# Substitutions in a minibinder designed against a DUF1801 domain-containing protein

Target, a DUF1801 domain-containing protein from Bacteroidota: MRPAPITVLEYLDRLPEERQQPMAWIRQLIRKHWPRIKEDMANGFPTYHMGGQALFAVSNQKNHITFYVLPPGLLSVFNQDLRTRNRGKSCVRFRKLHDEDLELIDRMVLYVGTIFALEPQGARKVERV

Starting binder: MIEEVLDKLESKLTKKQRKEFEKIMKKNKKELEKMKEDEEFQEFLKNVEKVLEAFPNNPKIVFDVLLRFGYILAIHSDKKAKDFLKEFKKSI

Predicted complex (target, then binder):
């Protein structure tokens, strides 16, 4: 039995060949917008944090890639953009990752990070944004 | 510039939201002038501009950006952010 991956790069290296590039593209989009974003394996797959708040995650699954917008209820902001997509309450699923899918993820990453980028540390919190 | 981004945001508001936004901008003019020199606020406004360009027709995103702006004003004004946001939300 192989040990669980310790780092995001190790996780990506272990992906099936056809998943390595799409997953790397999503990682690149996140880090392009938010170069200082904290990246770890907190949930068993790549997870991205600002100010102690988990914002995004990306999971490779058997039949699709799942992109998460983790703050509760926040994905609903995009309900109109997601009308035709395979989605849950906090995630969007992609069998293949076409340019229009990357463009959608790019816009979501920009928006969500913008909402949390000035989150004050410590004294005060906004429960929902 | 900061004024250009604020004008773009204001142009996306409803008539009611715009009236209240203008009142808040006028009431907080001194604090806003201080904030214009703040690098984090400048970066926030650059990202707001990108968000508004990326989502030109999403009123929910405009509302959320406006709420975040109000929160930032409350924090820089040393106000209780929760109380300020409650009042601000009722007005927009």
């Amino acid at each position: 039995m192989r040990p669980a991956p310790i780092t995001v790069l190790e996780y990506l290296d272990r992906l099936p060949e056809e998943r390595q590039q799409p997953m790397a593209w999503i990682r690149q989009l996140i880090r392009k917008h938010w170069p200082r974003i904290k990246e770890d394996m907190a949930n068993g797959f790549p997870t991205y944090h600002m100010g102690g708040q988990a914002l995004f995650a990306v999971s490779n699954q058997k039949n699709h890639i799942t992109f998460y917008v983790l703050p509760p209820g926040l994905l609903s902001v995009f309900n109109q953009d997601l009308r035709t997509r395979n989605r849950g309450k906090s995630c969007v699923r992609f069998r293949k990752l076409h340019d229009e899918d990357l463009e959608l993820i790019d816009r979501m990453v920009l928006y969500v990070g913008t909402i949390f980028a000035l989150e004050p540390q410590g004294a005060r919190k906004v429960e929902r944004v | 510039m900061i004024e250009e981004v604020l004008d773009k945001l204001e142009s996306k508001l409803t008539k009611k939201q715009r009236k209240e936004f203008e009142k808040i901008m006028k009431k907080n003019k001194k604090e806003l002038e201080k904030m214009k020199e703040d690098e984090e606020f400048q970066e926030f406004l650059k990202n707001v501009e990108k968000v508004l360009e990326a989502f030109p027709n999403n009123p929910k995103i405009v509302f959320d950006v406006l709420l975040r702006f109000g929160y930032i004003l409350a924090i820089h004004s040393d106000k209780k952010a929760k109380d300020f946001l409650k009042e601000f939300k009722k007005s927009i």

All structures and effects on binding were computed rather than measured.

## Variant 1: Arg68Asn

Arg68, in the binder's fourth helix, had no assignable contacts because the starting design lacked a reliable pose. When Asn was put in its place, predicted affinity fell. The shorter, uncharged side chain left the pose unresolved, so no contact explained the decline.

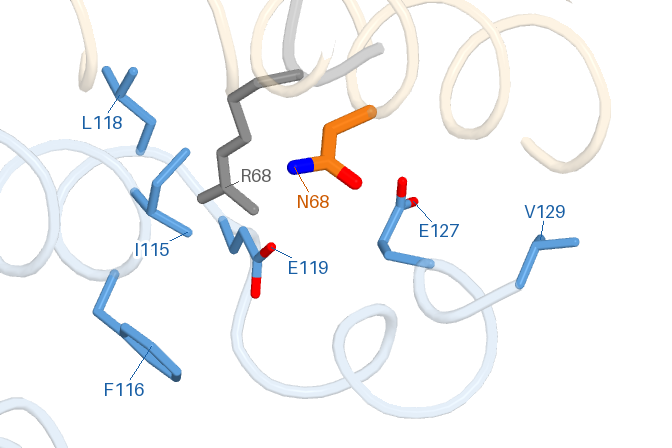
Arg68Asn near target Ile115, Phe116, Leu118 and Glu119, with the old side chain in gray, the new one in orange and target residues in blue. Here and below, any dashes link polar atoms that lie close in one sampled model; the description keeps to bonds found in a majority of the models.

## Variant 2: Tyr71Phe

This substitution removed the hydroxyl from Tyr71, another fourth-helix residue without defined partners. Predicted binding showed no clear shift in either direction. The pose stayed uncertain, and the starting sequence remained the working design.

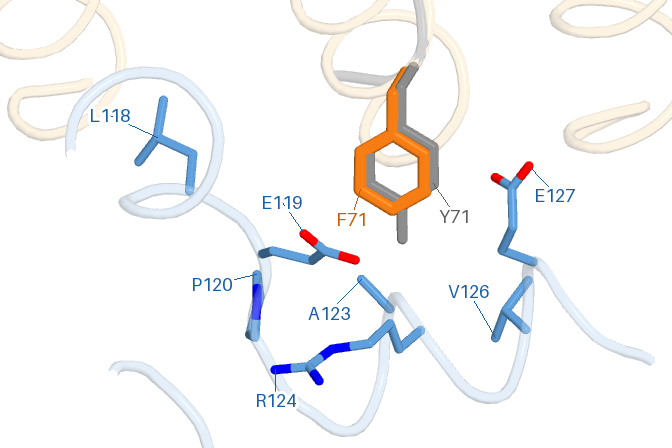
Tyr71Phe with target Leu118, Glu119, Pro120 and Arg124.

## Variant 3: Arg68Met/Ala81Ile

Hydrophobic side chains replaced Arg68 and, in the binder's fifth helix, Ala81, neither of which had established contacts. The change hurt predicted binding. No dependable pose emerged, and the effect could not be assigned to either substitution.

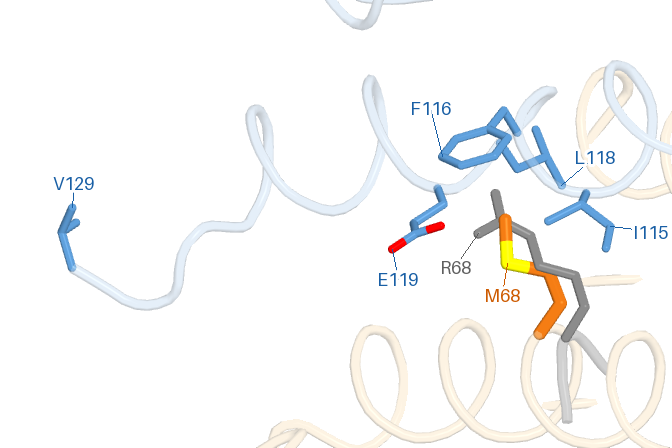
Arg68Met with target Ile115, Phe116, Leu118 and Glu119.

## Variant 4: Glu40Tyr

Glu40, in the binder's third helix, likewise had no defined partners. With Tyr in place, the target was predicted to be engaged far better than by the working design. A well-defined pose appeared, in which Tyr40 lay against the target loop from Ala117 to Pro120 and hydrogen-bonded to the Ala117 backbone. The ring probably suited the loop's nonpolar groups, and removing a negative charge near target Glu119 may also have helped. This variant became the working design.

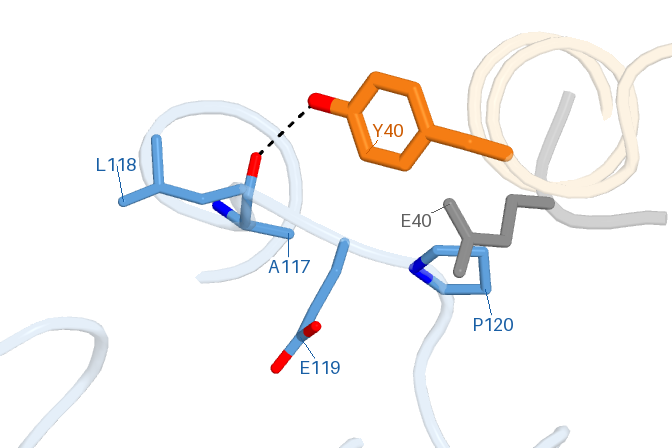
Glu40Tyr with target Ala117, Leu118, Glu119 and Pro120.

## Variant 5: Val51Ile

Val51, in the binder's third helix, rested on Leu110, Tyr111 and Thr114 of a target helix. Ile rendered the binder far less potent in predicted binding, and the pose was no longer reliable. Since Ile is also hydrophobic and branched, the likely problem was a lack of room for its extra carbon. Val51 was retained.

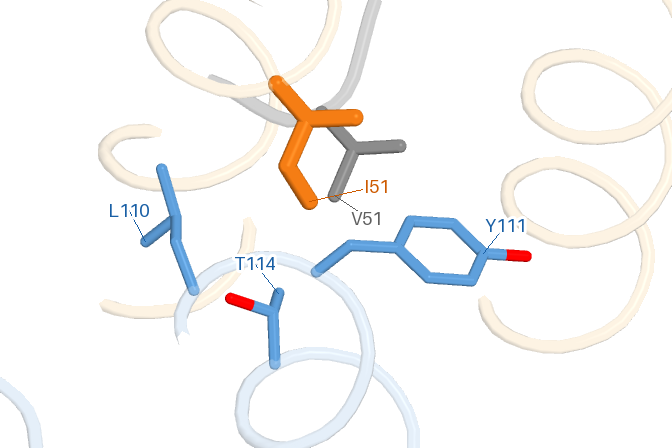
Val51Ile with target Leu110, Tyr111 and Thr114.

## Variant 6: Met1Pro/Phe55Asn

The binder's Met1 had no persistent target contact, while Phe55, in the loop after the third helix, leaned on target Phe78, Asp81 and Arg107. The modeled complex suggested that the pair tightened binding. Pro1 also lacked steady contact, but Asn55 hydrogen-bonded to Arg107. Binder Asn47 gained target Trp34 and binder Ile61 gained target Phe78, while binder Glu39 lost target Ala123 and binder Glu43 lost target Pro120 and Gln121.

A small amide may have complemented the arginine better than a ring and let the binder settle differently, although neither substitution was tested alone. Both were carried forward.

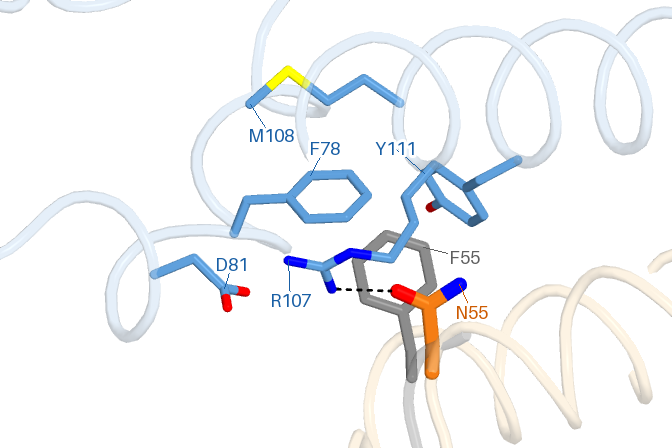
Phe55Asn with target Phe78, Asp81, Arg107 and Tyr111.

## Variant 7: Tyr40Gln

Binder Tyr40 now lay against target Leu118 and hydrogen-bonded to its backbone. When Gln was introduced, predicted affinity fell. Gln40 still touched Leu118 but lacked the hydrogen bond, which may have mattered in this particular background. Tyr40 was kept.

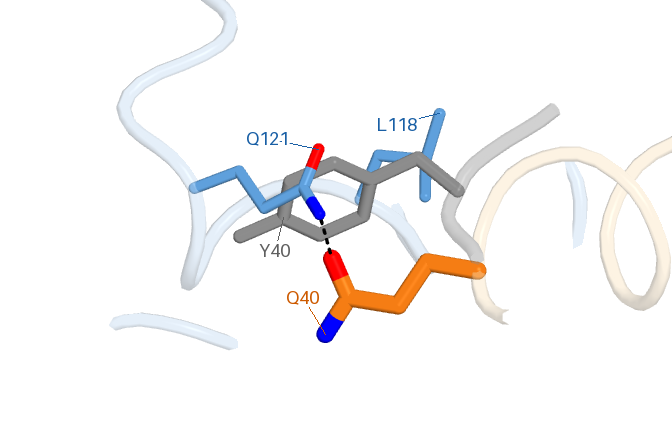
Tyr40Gln with target Leu118 and Gln121, the old binder being superimposed on the new pose.

## Variant 8: Val51Asp/Ile61Lys

Binder Val51 contacted target Leu110 and Thr114, and Ile61, in the fourth helix, sat against target Val77, Phe78 and Tyr111. Predicted binding moved sharply downward, and no reliable pose remained. Both substitutions placed charges on largely nonpolar surfaces, where shedding water would probably be costly, but their separate effects were unknown. The pair was discarded.

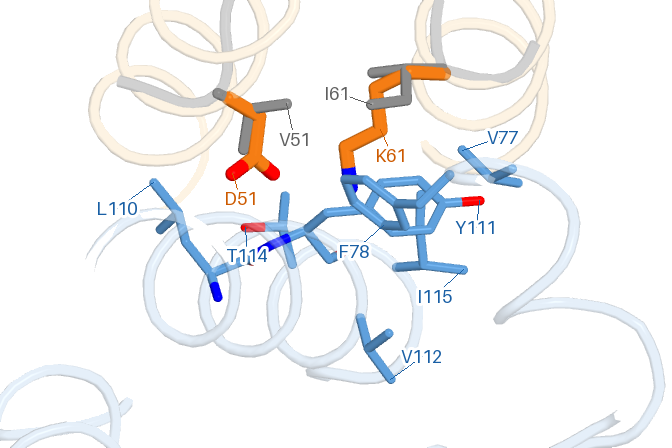
Val51Asp/Ile61Lys, superimposed on the earlier design's pose, with target Val77, Phe78, Leu110, Tyr111 and Thr114.

## Variant 9: Lys60Gly/Arg68Lys

In the binder's fourth helix, Lys60 touched target Val77, while Arg68 lay against target Ile115 and hydrogen-bonded to its backbone. The change helped predicted binding. Gly60 only grazed Val77, whereas Lys68 kept the Ile115 interactions and added a hydrogen bond to the target's Ala117 backbone. Binder Ile75 also reached target Glu119.

The compact ammonium group of Lys may have suited the backbone carbonyls exposed where the target helix ends, though Gly60 could equally have contributed. Both substitutions entered the working design.

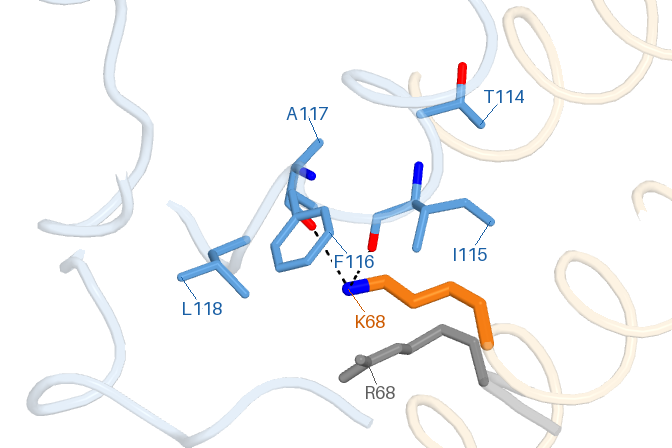
Arg68Lys with target Thr114, Ile115, Phe116 and Ala117.

## Variant 10: Asp38Thr/Tyr40Gln

Asp38, in the loop before the binder's third helix, made no lasting target contact, and Tyr40 now covered target Leu118, Glu119 and Pro120. With Thr and Gln in place, modeled engagement was far worse than for the working design. Thr38 made no lasting contact either, and Gln40 merely brushed Leu118.

Binder Phe44 and Ile72 picked up Leu118, but Ile75 lost Glu119 and Lys68 lost its bond to Ala117. Binder Ala54 exchanged its backbone hydrogen bond to target Arg107 for simple packing. These scattered changes suggested a shift of the whole binder, and the pair was not adopted.

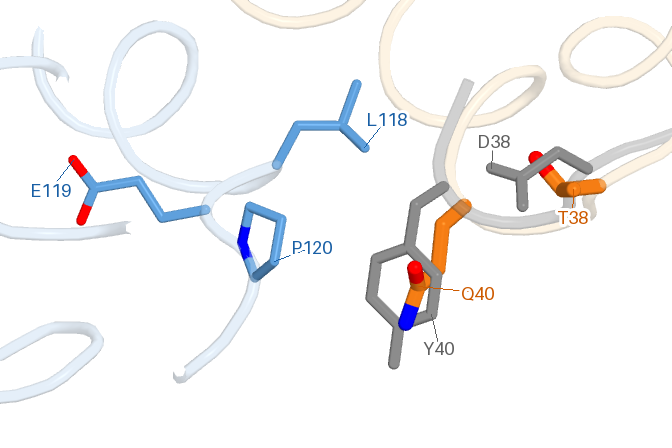
Asp38Thr/Tyr40Gln with target Leu118, Glu119 and Pro120.

## Variant 11: Val48Glu/Ala54Ser

In the binder's third helix, Val48 lightly touched target Thr114, and the Ala54 backbone hydrogen-bonded to target Arg107. The substitutions rendered the binder much less potent in the prediction, leaving its placement uncertain. A charge at the little-exposed interface position 48 or weaker helix formation with Ser54 might have been responsible, but the two were not separated. Neither was kept.

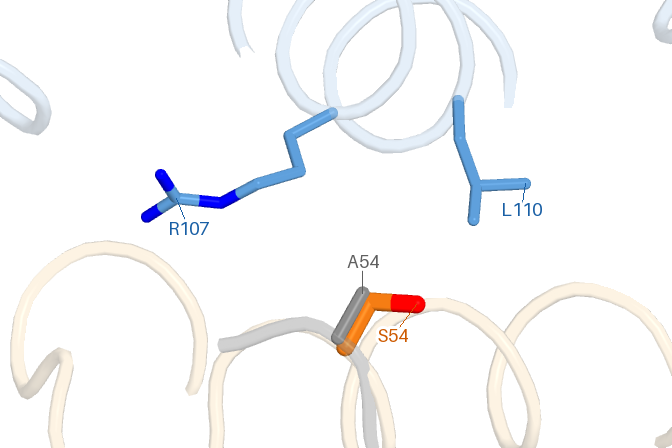
Ala54Ser, superimposed on the earlier design's pose, with target Arg107 and Leu110.

## Variant 12: Phe44Leu

Phe44, in the binder's third helix, rested against target Thr114. The modeled complex suggested that Leu loosened binding greatly, and no trustworthy pose was found. Hydrophobicity alone appeared insufficient, perhaps because the larger, flat ring filled space at the interface or supported the binder's own fold. Phe44 stayed.

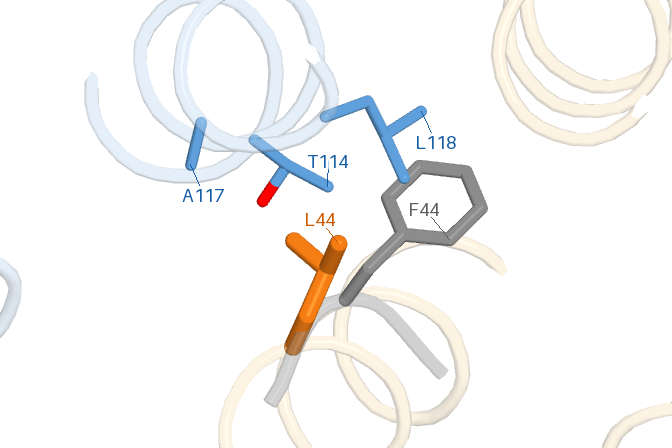
Phe44Leu with target Thr114, Ala117 and Leu118.

## Variant 13: Lys50Arg

Lys50, in the binder's third helix, lay along target Leu110. When Arg took its place, predicted affinity held roughly steady. Arg50 preserved that contact and hydrogen-bonded to target His33. Binder Ile75 moved from target Glu119 to Pro120, and binder Lys68 lost its bond to target Ala117. Either long, basic side chain seemed able to cover Leu110, with gains and losses possibly cancelling. The working design kept Lys50.

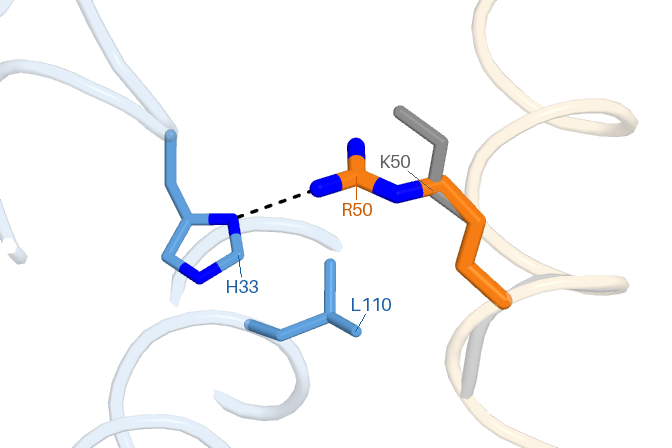
Lys50Arg with target His33 and Leu110.

## Variant 14: Asn47Tyr

Asn47, in the binder's third helix, contacted both target Trp34 and Thr114. Predicted binding dropped steeply with Tyr, and the pose became uncertain. The site may have depended on the particular size and polar amide of Asn, which a bulky ring could not reproduce. The substitution was rejected.

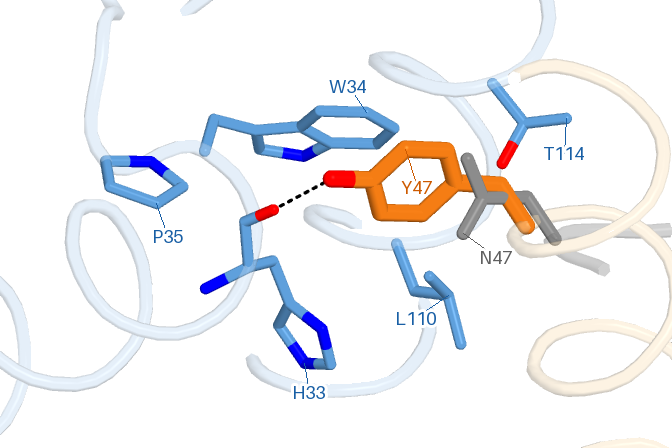
Asn47Tyr with target His33, Trp34, Leu110 and Thr114.

## Variant 15: Lys50Phe/Val65Met

Binder Lys50 touched target Leu110, while Val65, in the fourth helix, made only marginal contact with target Ile115. The change severely hurt predicted binding and left no credible pose. A rigid ring at position 50 or a longer chain at position 65 could have disturbed the fit, but neither was tested alone. The working design was unchanged.

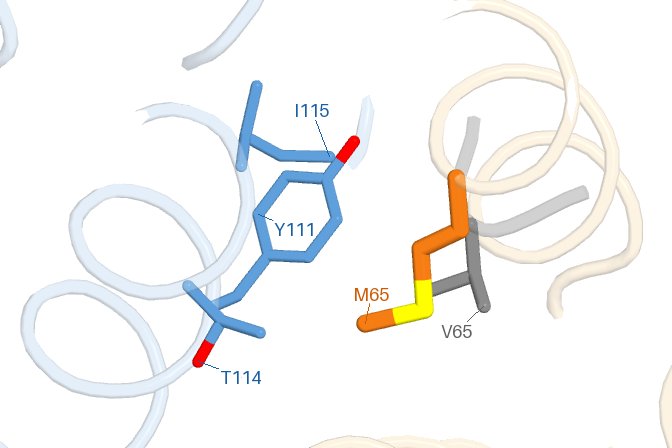
Val65Met with target Tyr111, Thr114 and Ile115.

## Variant 16: Asn47Thr/Ile61Val

Binder Asn47 lay against target Trp34 and Thr114, and binder Ile61 against target Val77, Phe78 and Tyr111. With Thr and Val in place, the target was predicted to be engaged far less well, and the binder could not be placed reliably. Thr removed the amide and Val shortened a hydrophobic contact, so either might have loosened the fit. Neither was carried forward.

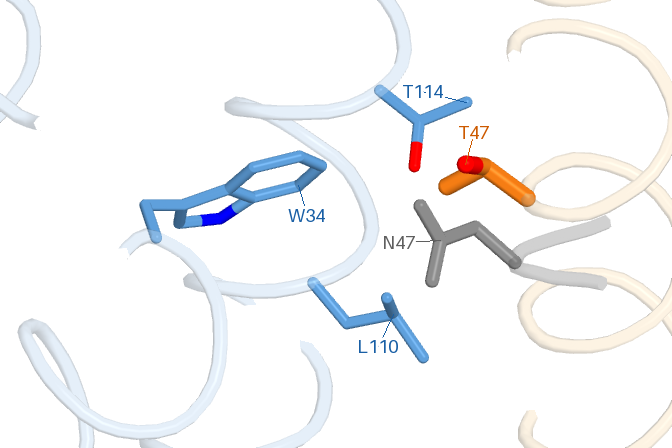
Asn47Thr with target Trp34, Leu110 and Thr114.

## Variant 17: Tyr40Gln

Binder Tyr40, which covered target Leu118, Glu119 and Pro120, was replaced alone in the design carrying Gly60 and Lys68. Gln rendered the binder neither clearly more nor less potent in predicted binding. Gln40 contacted only Leu118, and the binder's Lys68 and Ile75 lost target Ala117 and Glu119, respectively. Tyr40 remained in the working design.

Unlike in variant 7, Tyr40 had no backbone hydrogen bond to lose, which might explain the tolerance. The result also implicated Asp38Thr, alone or together with Gln40, in the large decline of variant 10. Asp38 may have stabilized the start of the third helix, as aspartates often do.

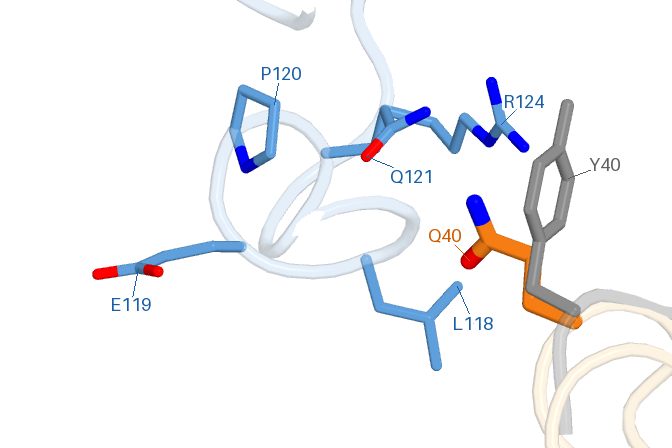
Tyr40Gln with target Leu118, Glu119, Pro120 and Gln121.

## Variant 18: Phe44Gln

Binder Phe44, still resting on target Thr114, was exchanged for a flexible, polar residue. Modeling suggested that Gln loosened binding substantially, and the pose was again undefined. Together with Phe44Leu, this pointed to a need for the ring's size or shape. Phe44 was retained.

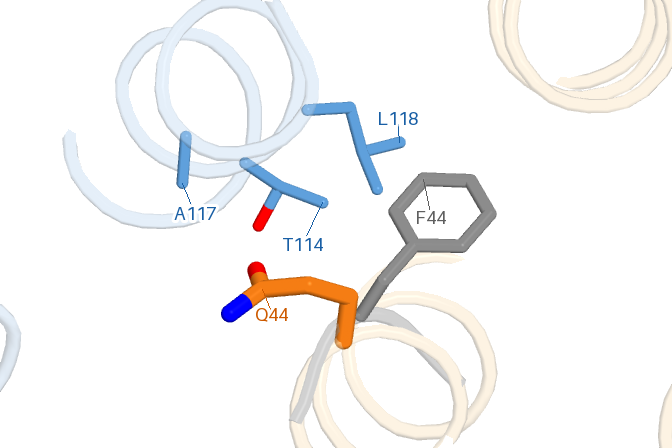
Phe44Gln with target Thr114, Ala117 and Leu118.

## Final design and target preferences

The best design was variant 9, carrying Met1Pro/Glu40Tyr/Phe55Asn/Lys60Gly/Arg68Lys. It was predicted to bind far better than the starting binder, through a well-defined interface.

Final binder: PIEEVLDKLESKLTKKQRKEFEKIMKKNKKELEKMKEDEYFQEFLKNVEKVLEANPNNPGIVFDVLLKFGYILAIHSDKKAKDFLKEFKKSI

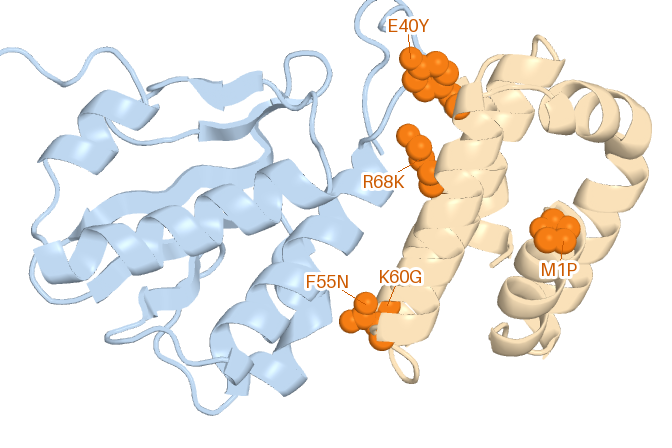
The final complex, with the target in pale blue, the binder in pale orange and side chains differing from the start as orange spheres.

The predictions favored a close fit of the binder's third helix against target Leu110, Thr114 and Trp34. This called for an aromatic Phe44, a small polar Asn47 and a compact hydrophobic Val51, with either Lys or Arg at position 50. Tyr40 on the target's Leu118–Pro120 loop first established the pose, although Gln was tolerated in the final background.

From the fourth helix, the favored design placed hydrophobic Ile61 on target Val77, Phe78 and Tyr111, and Ile75 against target Glu119. Its hydrogen bonds linked binder Asp64 to target Tyr111, binder Lys68 to the target's Ile115 and Ala117 backbone, binder Asn58 to the target's Val77 backbone, and binder Asn55 and the Ala54 backbone to target Arg107.

The predictions argued against enlarging binder position 47 or 51 and against removing the ring at position 44. On evidence from paired substitutions only, they also disfavored replacing Asp38 or introducing charges at positions 48, 51 and 61.